# Mutating a minibinder against a DUF2281 domain-containing protein

Target, a DUF2281 domain-containing protein: MKTVGIDKSEIINFLRLDLISEIQAIKKSLELFEKKYNKSFKEFEKEVLEGEEEFVKWDDYLEWRAYRDTYKDRMKDLKNLKDEKNIKVIIR

Starting minibinder: QLLSPDASAEEIREWVARRLRQYFPPGDPVFQAIYSLINSVLDLVEEEGDEDLYRIAYDAIIAFIRFIERVARQ

A model of the two together, with the target as the first chain:
Amino acid sequence: MKTVGIDKSEIINFLRLDLISEIQAIKKSLELFEKKYNKSFKEFEKEVLEGEEEFVKWDDYLEWRAYRDTYKDRMKDLKNLKDEKNIKVIIR
Amino acid sequence: QLLSPDASAEEIREWVARRLRQYFPPGDPVFQAIYSLINSVLDLVEEEGDEDLYRIAYDAIIAFIRFIERVARQ
């Protein structure tokens, strides 16, 4: 059986590509919410928090907010992977 | 051979396709999976317009293709 050597720099590059791909998927989800409600998150948040209770809108608000938070976290992770000195193991 | 550091996203796509064709035909599932990943990455960096993100993606794509070639040669 052949073995394939993988060094640290190759692992880092795989993590970078995987992370960028995740960010793209998250961004598409954010865009779908903006399209669904035809407004920015801040406008939708105000509508949901000040309006009448709608179960579907409340669930969407929580999901949309979670995607926004995850996007920010993943962007921070991406910048950390740029600095090899600050590399952390990322476990899914 | 070498890709310009200032290459556009389209030039990167073409470079990737040229390098991968040496080992995989375009209809090969491995070619398709790799190319789809690269396109997803490039779509993000084109849309964001963030120079730092572009630089990160550029370096990662080149390193990934070189790794694929190394594995494919064996």

All structures and changes in binding were predicted computationally, and none was checked by measurement.

## Step 1: V to T at position 41, L to V at position 53

Binder V41 lay against target L17 and I20, and binder L53 against target L78. With both mutated, predicted binding was unchanged, and the starting sequence remained the working design. T41 kept only I20, and V53 grazed target M75 and K79. New salt bridges from binder D50 and D52 to target K79 and K82 may have offset the lost packing.

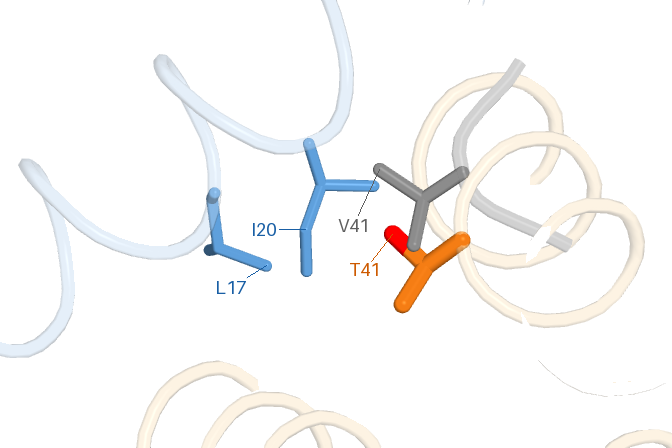
V to T at position 41 near target L17 and I20, with the old side chain gray, the new one orange and target residues blue. Each close-up shows one of several predicted models, with close polar atoms joined by dashes; the text counts only contacts that most of the models share.

## Step 2: L to Y at position 37

Binder L37 only brushed target L17 and S21. Tyrosine was predicted to impair binding and was dropped. Its placement was too uncertain for contacts to explain the result.

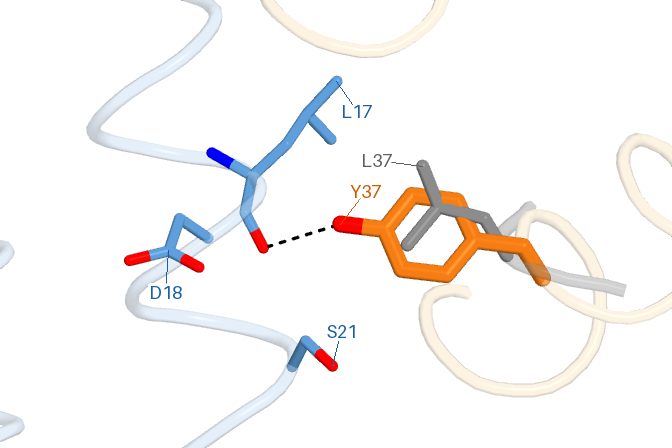
L to Y at position 37, beside target L17, D18 and S21.

## Step 3: S to N at position 40, A to V at position 63

Binder S40 had faint contact with target S21 and Q24, while A63 rested on target N13. Predicted binding was improved, and both mutations entered the working design. N40 lay against S21 and Q24, hydrogen bonding to S21, and V63 reached target E10 as well as N13. Both larger side chains plausibly filled spare room, but this step could not separate their effects.

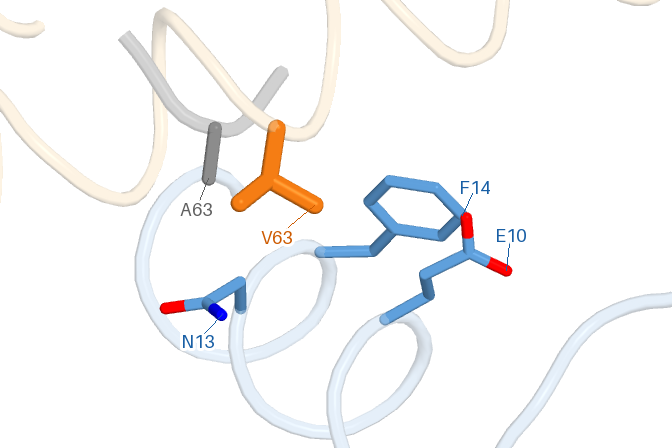
A to V at position 63, with target E10, N13 and F14.

## Step 4: L to F at position 44

Binder L44 sat against target I20, I23 and Q24. Phenylalanine was predicted to improve binding greatly and was carried forward. It kept those neighbors and added target K27 and M75. The broad ring probably covered this largely nonpolar patch more fully than leucine had.

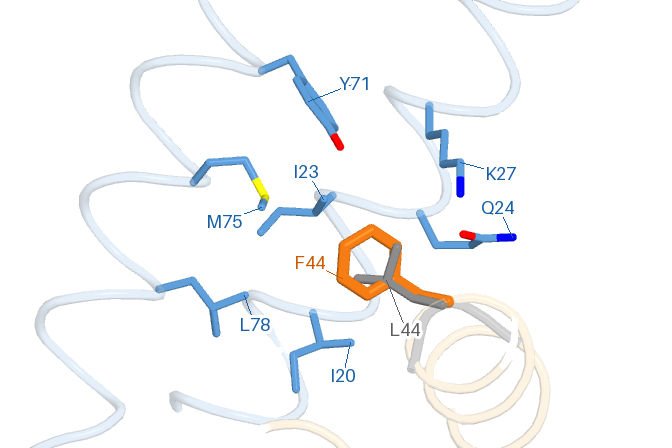
L to F at position 44, among target I20, I23, Q24, K27, Y71, M75 and L78.

## Step 5: F to W at position 44

Binder F44 spanned target I20, I23, Q24, K27 and M75. With tryptophan, predicted binding was sharply reduced, so F44 stayed. W44 reached target L78 and hydrogen bonded to Y71 but lost K27, while binder N40 and V41 lost packing around target S21. The larger ring may have pushed the binder's second helix out of position.

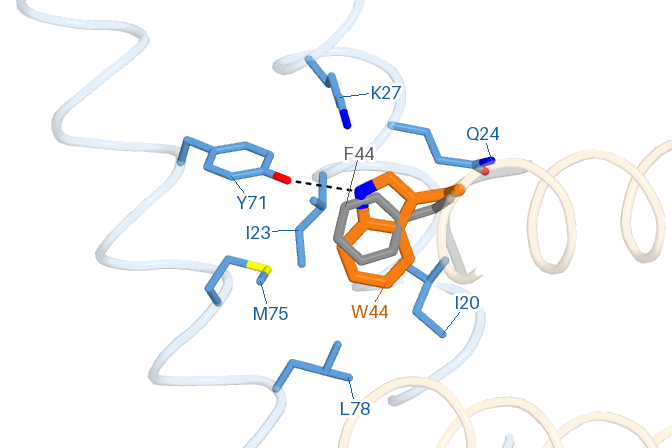
F to W at position 44, surrounded by target I20, I23, Q24, K27, Y71, M75 and L78.

## Step 6: N to S at position 40

Binder N40 leaned on target S21 and Q24. Restoring serine left predicted binding unchanged, and N40 was retained. S40 scarcely reached either neighbor, so these contacts appeared dispensable. This suggested that V63 had supplied the gain in step 3, although F44 had arrived in between.

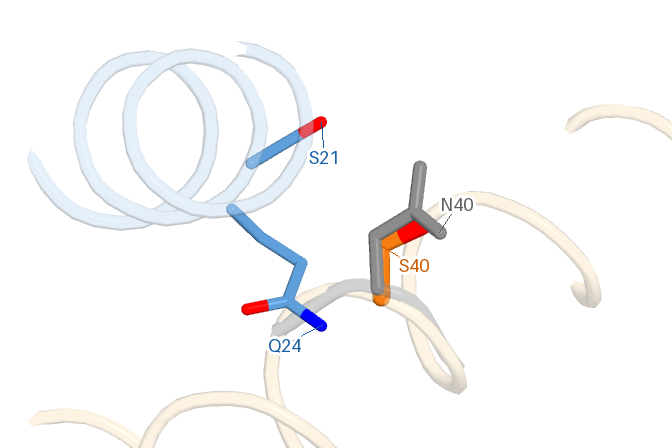
N to S at position 40, facing target S21 and Q24.

## Step 7: A to D at position 60

Binder A60 touched target N13 and L17. Aspartate was predicted to improve binding and joined the working design. D60 kept both contacts, hydrogen bonded to N13 and formed a salt bridge with target R16. These partners probably repaid the cost of placing a charge in the interface, even as binder F67 lost touch with target V4.

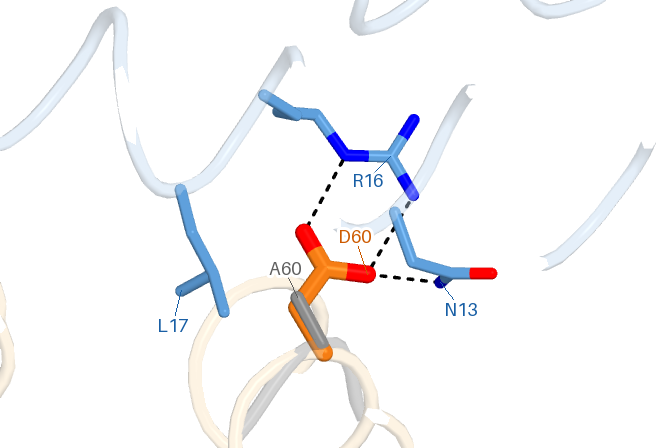
A to D at position 60, with target N13, R16 and L17.

## Step 8: S to T at position 36

Binder S36 had no lasting contact with the target. Predicted binding was unchanged with threonine, which was not adopted. T36 also stayed clear, presumably leaving its extra methyl group nothing to touch.

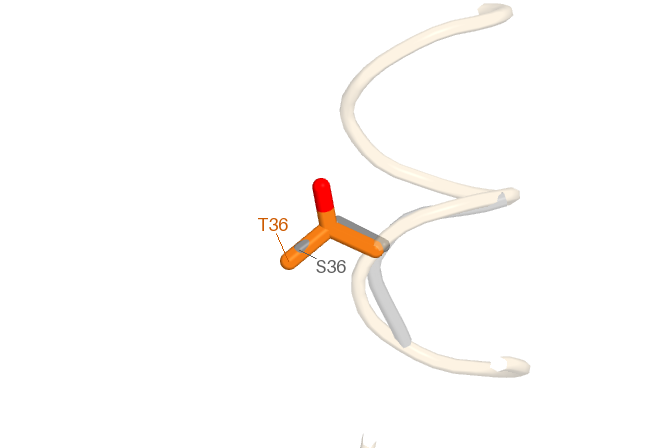
S to T at position 36, with no target residue close enough to draw.

## Step 9: E to D at position 10

The binder's own E10, in its first helix, lay away from the interface. Aspartate made no appreciable difference to predicted binding, and glutamate stayed. The shorter side chain kept the charge and likewise found no target partner.

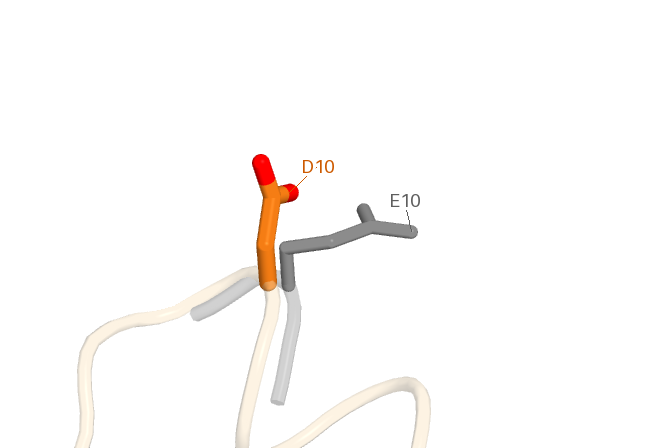
E to D at binder position 10, too far from the target for any of its residues to appear.

## Step 10: N to I at position 40, V to R at position 41

Binder N40 hydrogen bonded to target S21, and V41 nestled against target L17, I20 and S21. Together, the mutations were predicted to impair binding severely and were discarded. I40 lost the hydrogen bond, and R41 brought a positive charge near target R16. Repulsion and a charge on nonpolar surface were plausible causes, though neither mutation was tested alone.

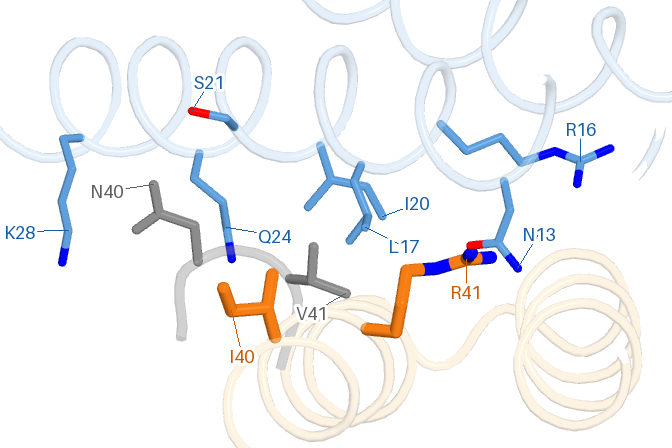
N to I at position 40 and V to R at position 41, near target N13, R16, L17, I20, S21, Q24 and K28.

## Step 11: N to L at position 40, F to H at position 64

Binder N40 contacted target S21 and Q24, and F64 lay on target F14 and L17. Predicted binding was reduced, and the pair was set aside. Both replacements kept those neighbors, but L40 could not hydrogen bond to S21. Since serine had been tolerated at 40, the more polar H64 on a hydrophobic patch was a reasonable, unproven suspect.

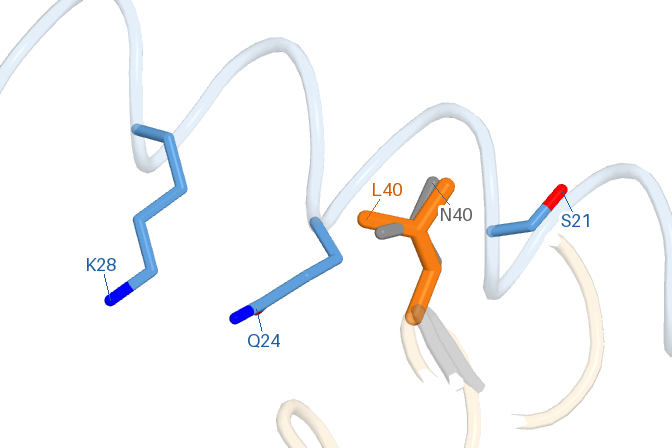
N to L at position 40, alongside target S21, Q24 and K28.

## Step 12: D to E at position 52

Binder D52 made no persistent target contact. With glutamate, predicted binding was unchanged, so D52 remained. The longer E52 formed a salt bridge with target K82, but such pairs often add little when water competes for both charges.

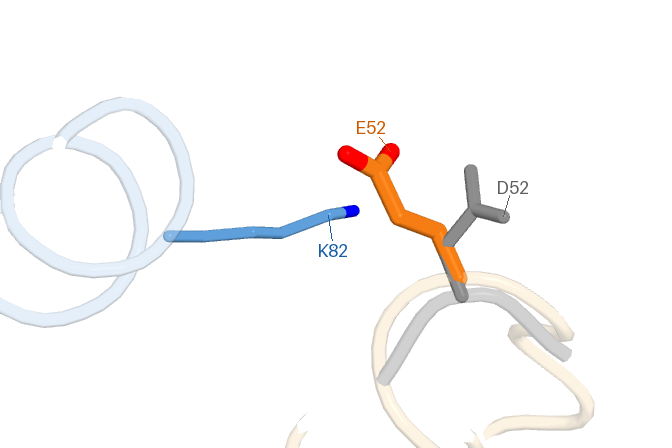
D to E at position 52, next to target K82.

## Step 13: D to S at position 43

Binder D43 rested against target Q24. Serine left predicted binding essentially the same and was not kept. S43 hardly reached Q24, suggesting that this contact contributed little.

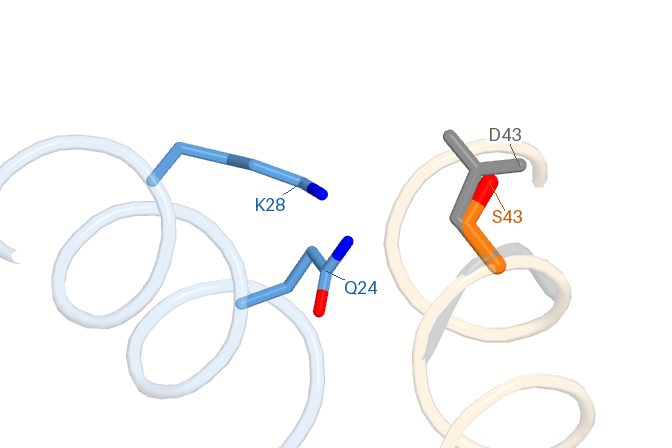
D to S at position 43, near target Q24 and K28.

## Step 14: F to K at position 67, Q to Y at position 74

Binder F67 covered target I6 and F14, while the terminal Q74 touched target K2 and V4. The combination was predicted to impair binding and was rejected. K67 traded its packing for a salt bridge with target E10, Y74 made no stable contact, and binder R70 lost its hydrogen bond to the backbone of target G5. Any of these losses could have contributed.

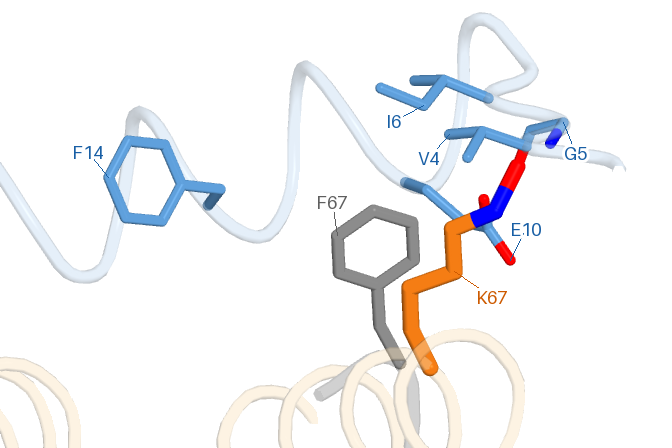
F to K at position 67, with target V4, G5, I6, E10 and F14.

## Step 15: I to V at position 61, V to T at position 71

Binder I61 grazed target L17, and V71 grazed target V4. Predicted binding was unchanged, and neither mutation was retained. V61 remained marginal while T71 settled against V4, so these conservative changes seemed to matter little.

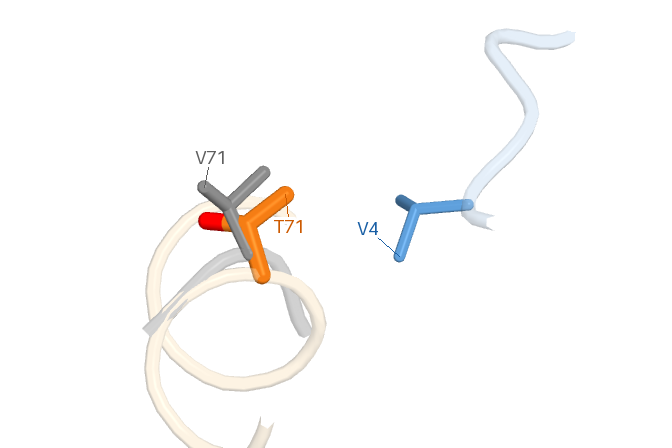
V to T at position 71, beside target V4.

## Step 16: A to L at position 57, F to D at position 67

Binder A57 just reached target L17, and F67 lay over target I6 and F14. Predicted binding was reduced, so the working design stood. L57 gained target I20, but D67 gave up the ring's packing and approached the like-charged target E10. As in step 14, losing F67 was a plausible cause, though a second mutation prevented firm attribution.

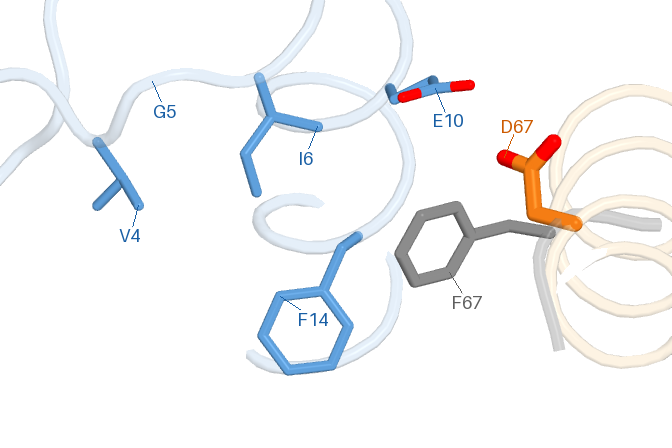
F to D at position 67, near target V4, G5, I6, E10 and F14.

## Step 17: L to N at position 37

Binder L37 skimmed target L17 and S21. With asparagine, predicted binding was unchanged, and leucine stayed. N37 hydrogen bonded to S21, perhaps merely replacing bonds to water. Its tolerance hinted that tyrosine's bulk had been the difficulty in step 2.

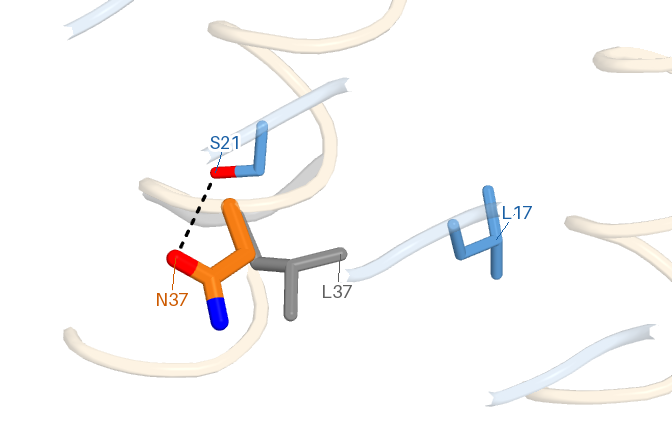
L to N at position 37, with target L17 and S21.

## The final design

The best design emerged from step 7 and combined S to N at position 40, L to F at position 44, A to D at position 60 and A to V at position 63. Its predicted binding was greatly improved over the start, and its interface was modelled with confidence.

Final sequence: QLLSPDASAEEIREWVARRLRQYFPPGDPVFQAIYSLINNVLDFVEEEGDEDLYRIAYDDIIVFIRFIERVARQ

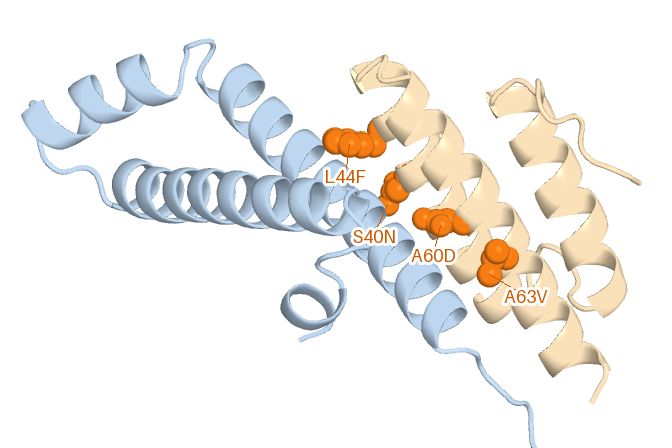
The final complex, with the target pale blue, the binder pale orange and side chains that differ from the start as orange spheres.

## What the predictions favored

The predictions favored nonpolar coverage by the binder's second and third helices. Position 44 mattered most clearly: phenylalanine suited the patch around target I20, I23 and M75 better than leucine or tryptophan. Paired mutations suggested keeping binder V41 against target L17 and I20, F64 against F14 and L17, and F67 against I6 and F14. Valine at 63 probably helped beside target E10 and N13.

Charge was favored at binder position 60, where aspartate met both target N13 and R16. The modelled interface also held salt bridges from binder E47 and E48 to target K27, D50 to K82, and R70 to E10, although their value was untested. Extra polar contacts at 37 and 52 brought no predicted gain, and position 40 accepted serine or asparagine.

The predictions argued against tyrosine at 37 and tryptophan at 44 and, less directly, against arginine at 41, histidine at 64 and either charge in place of F67.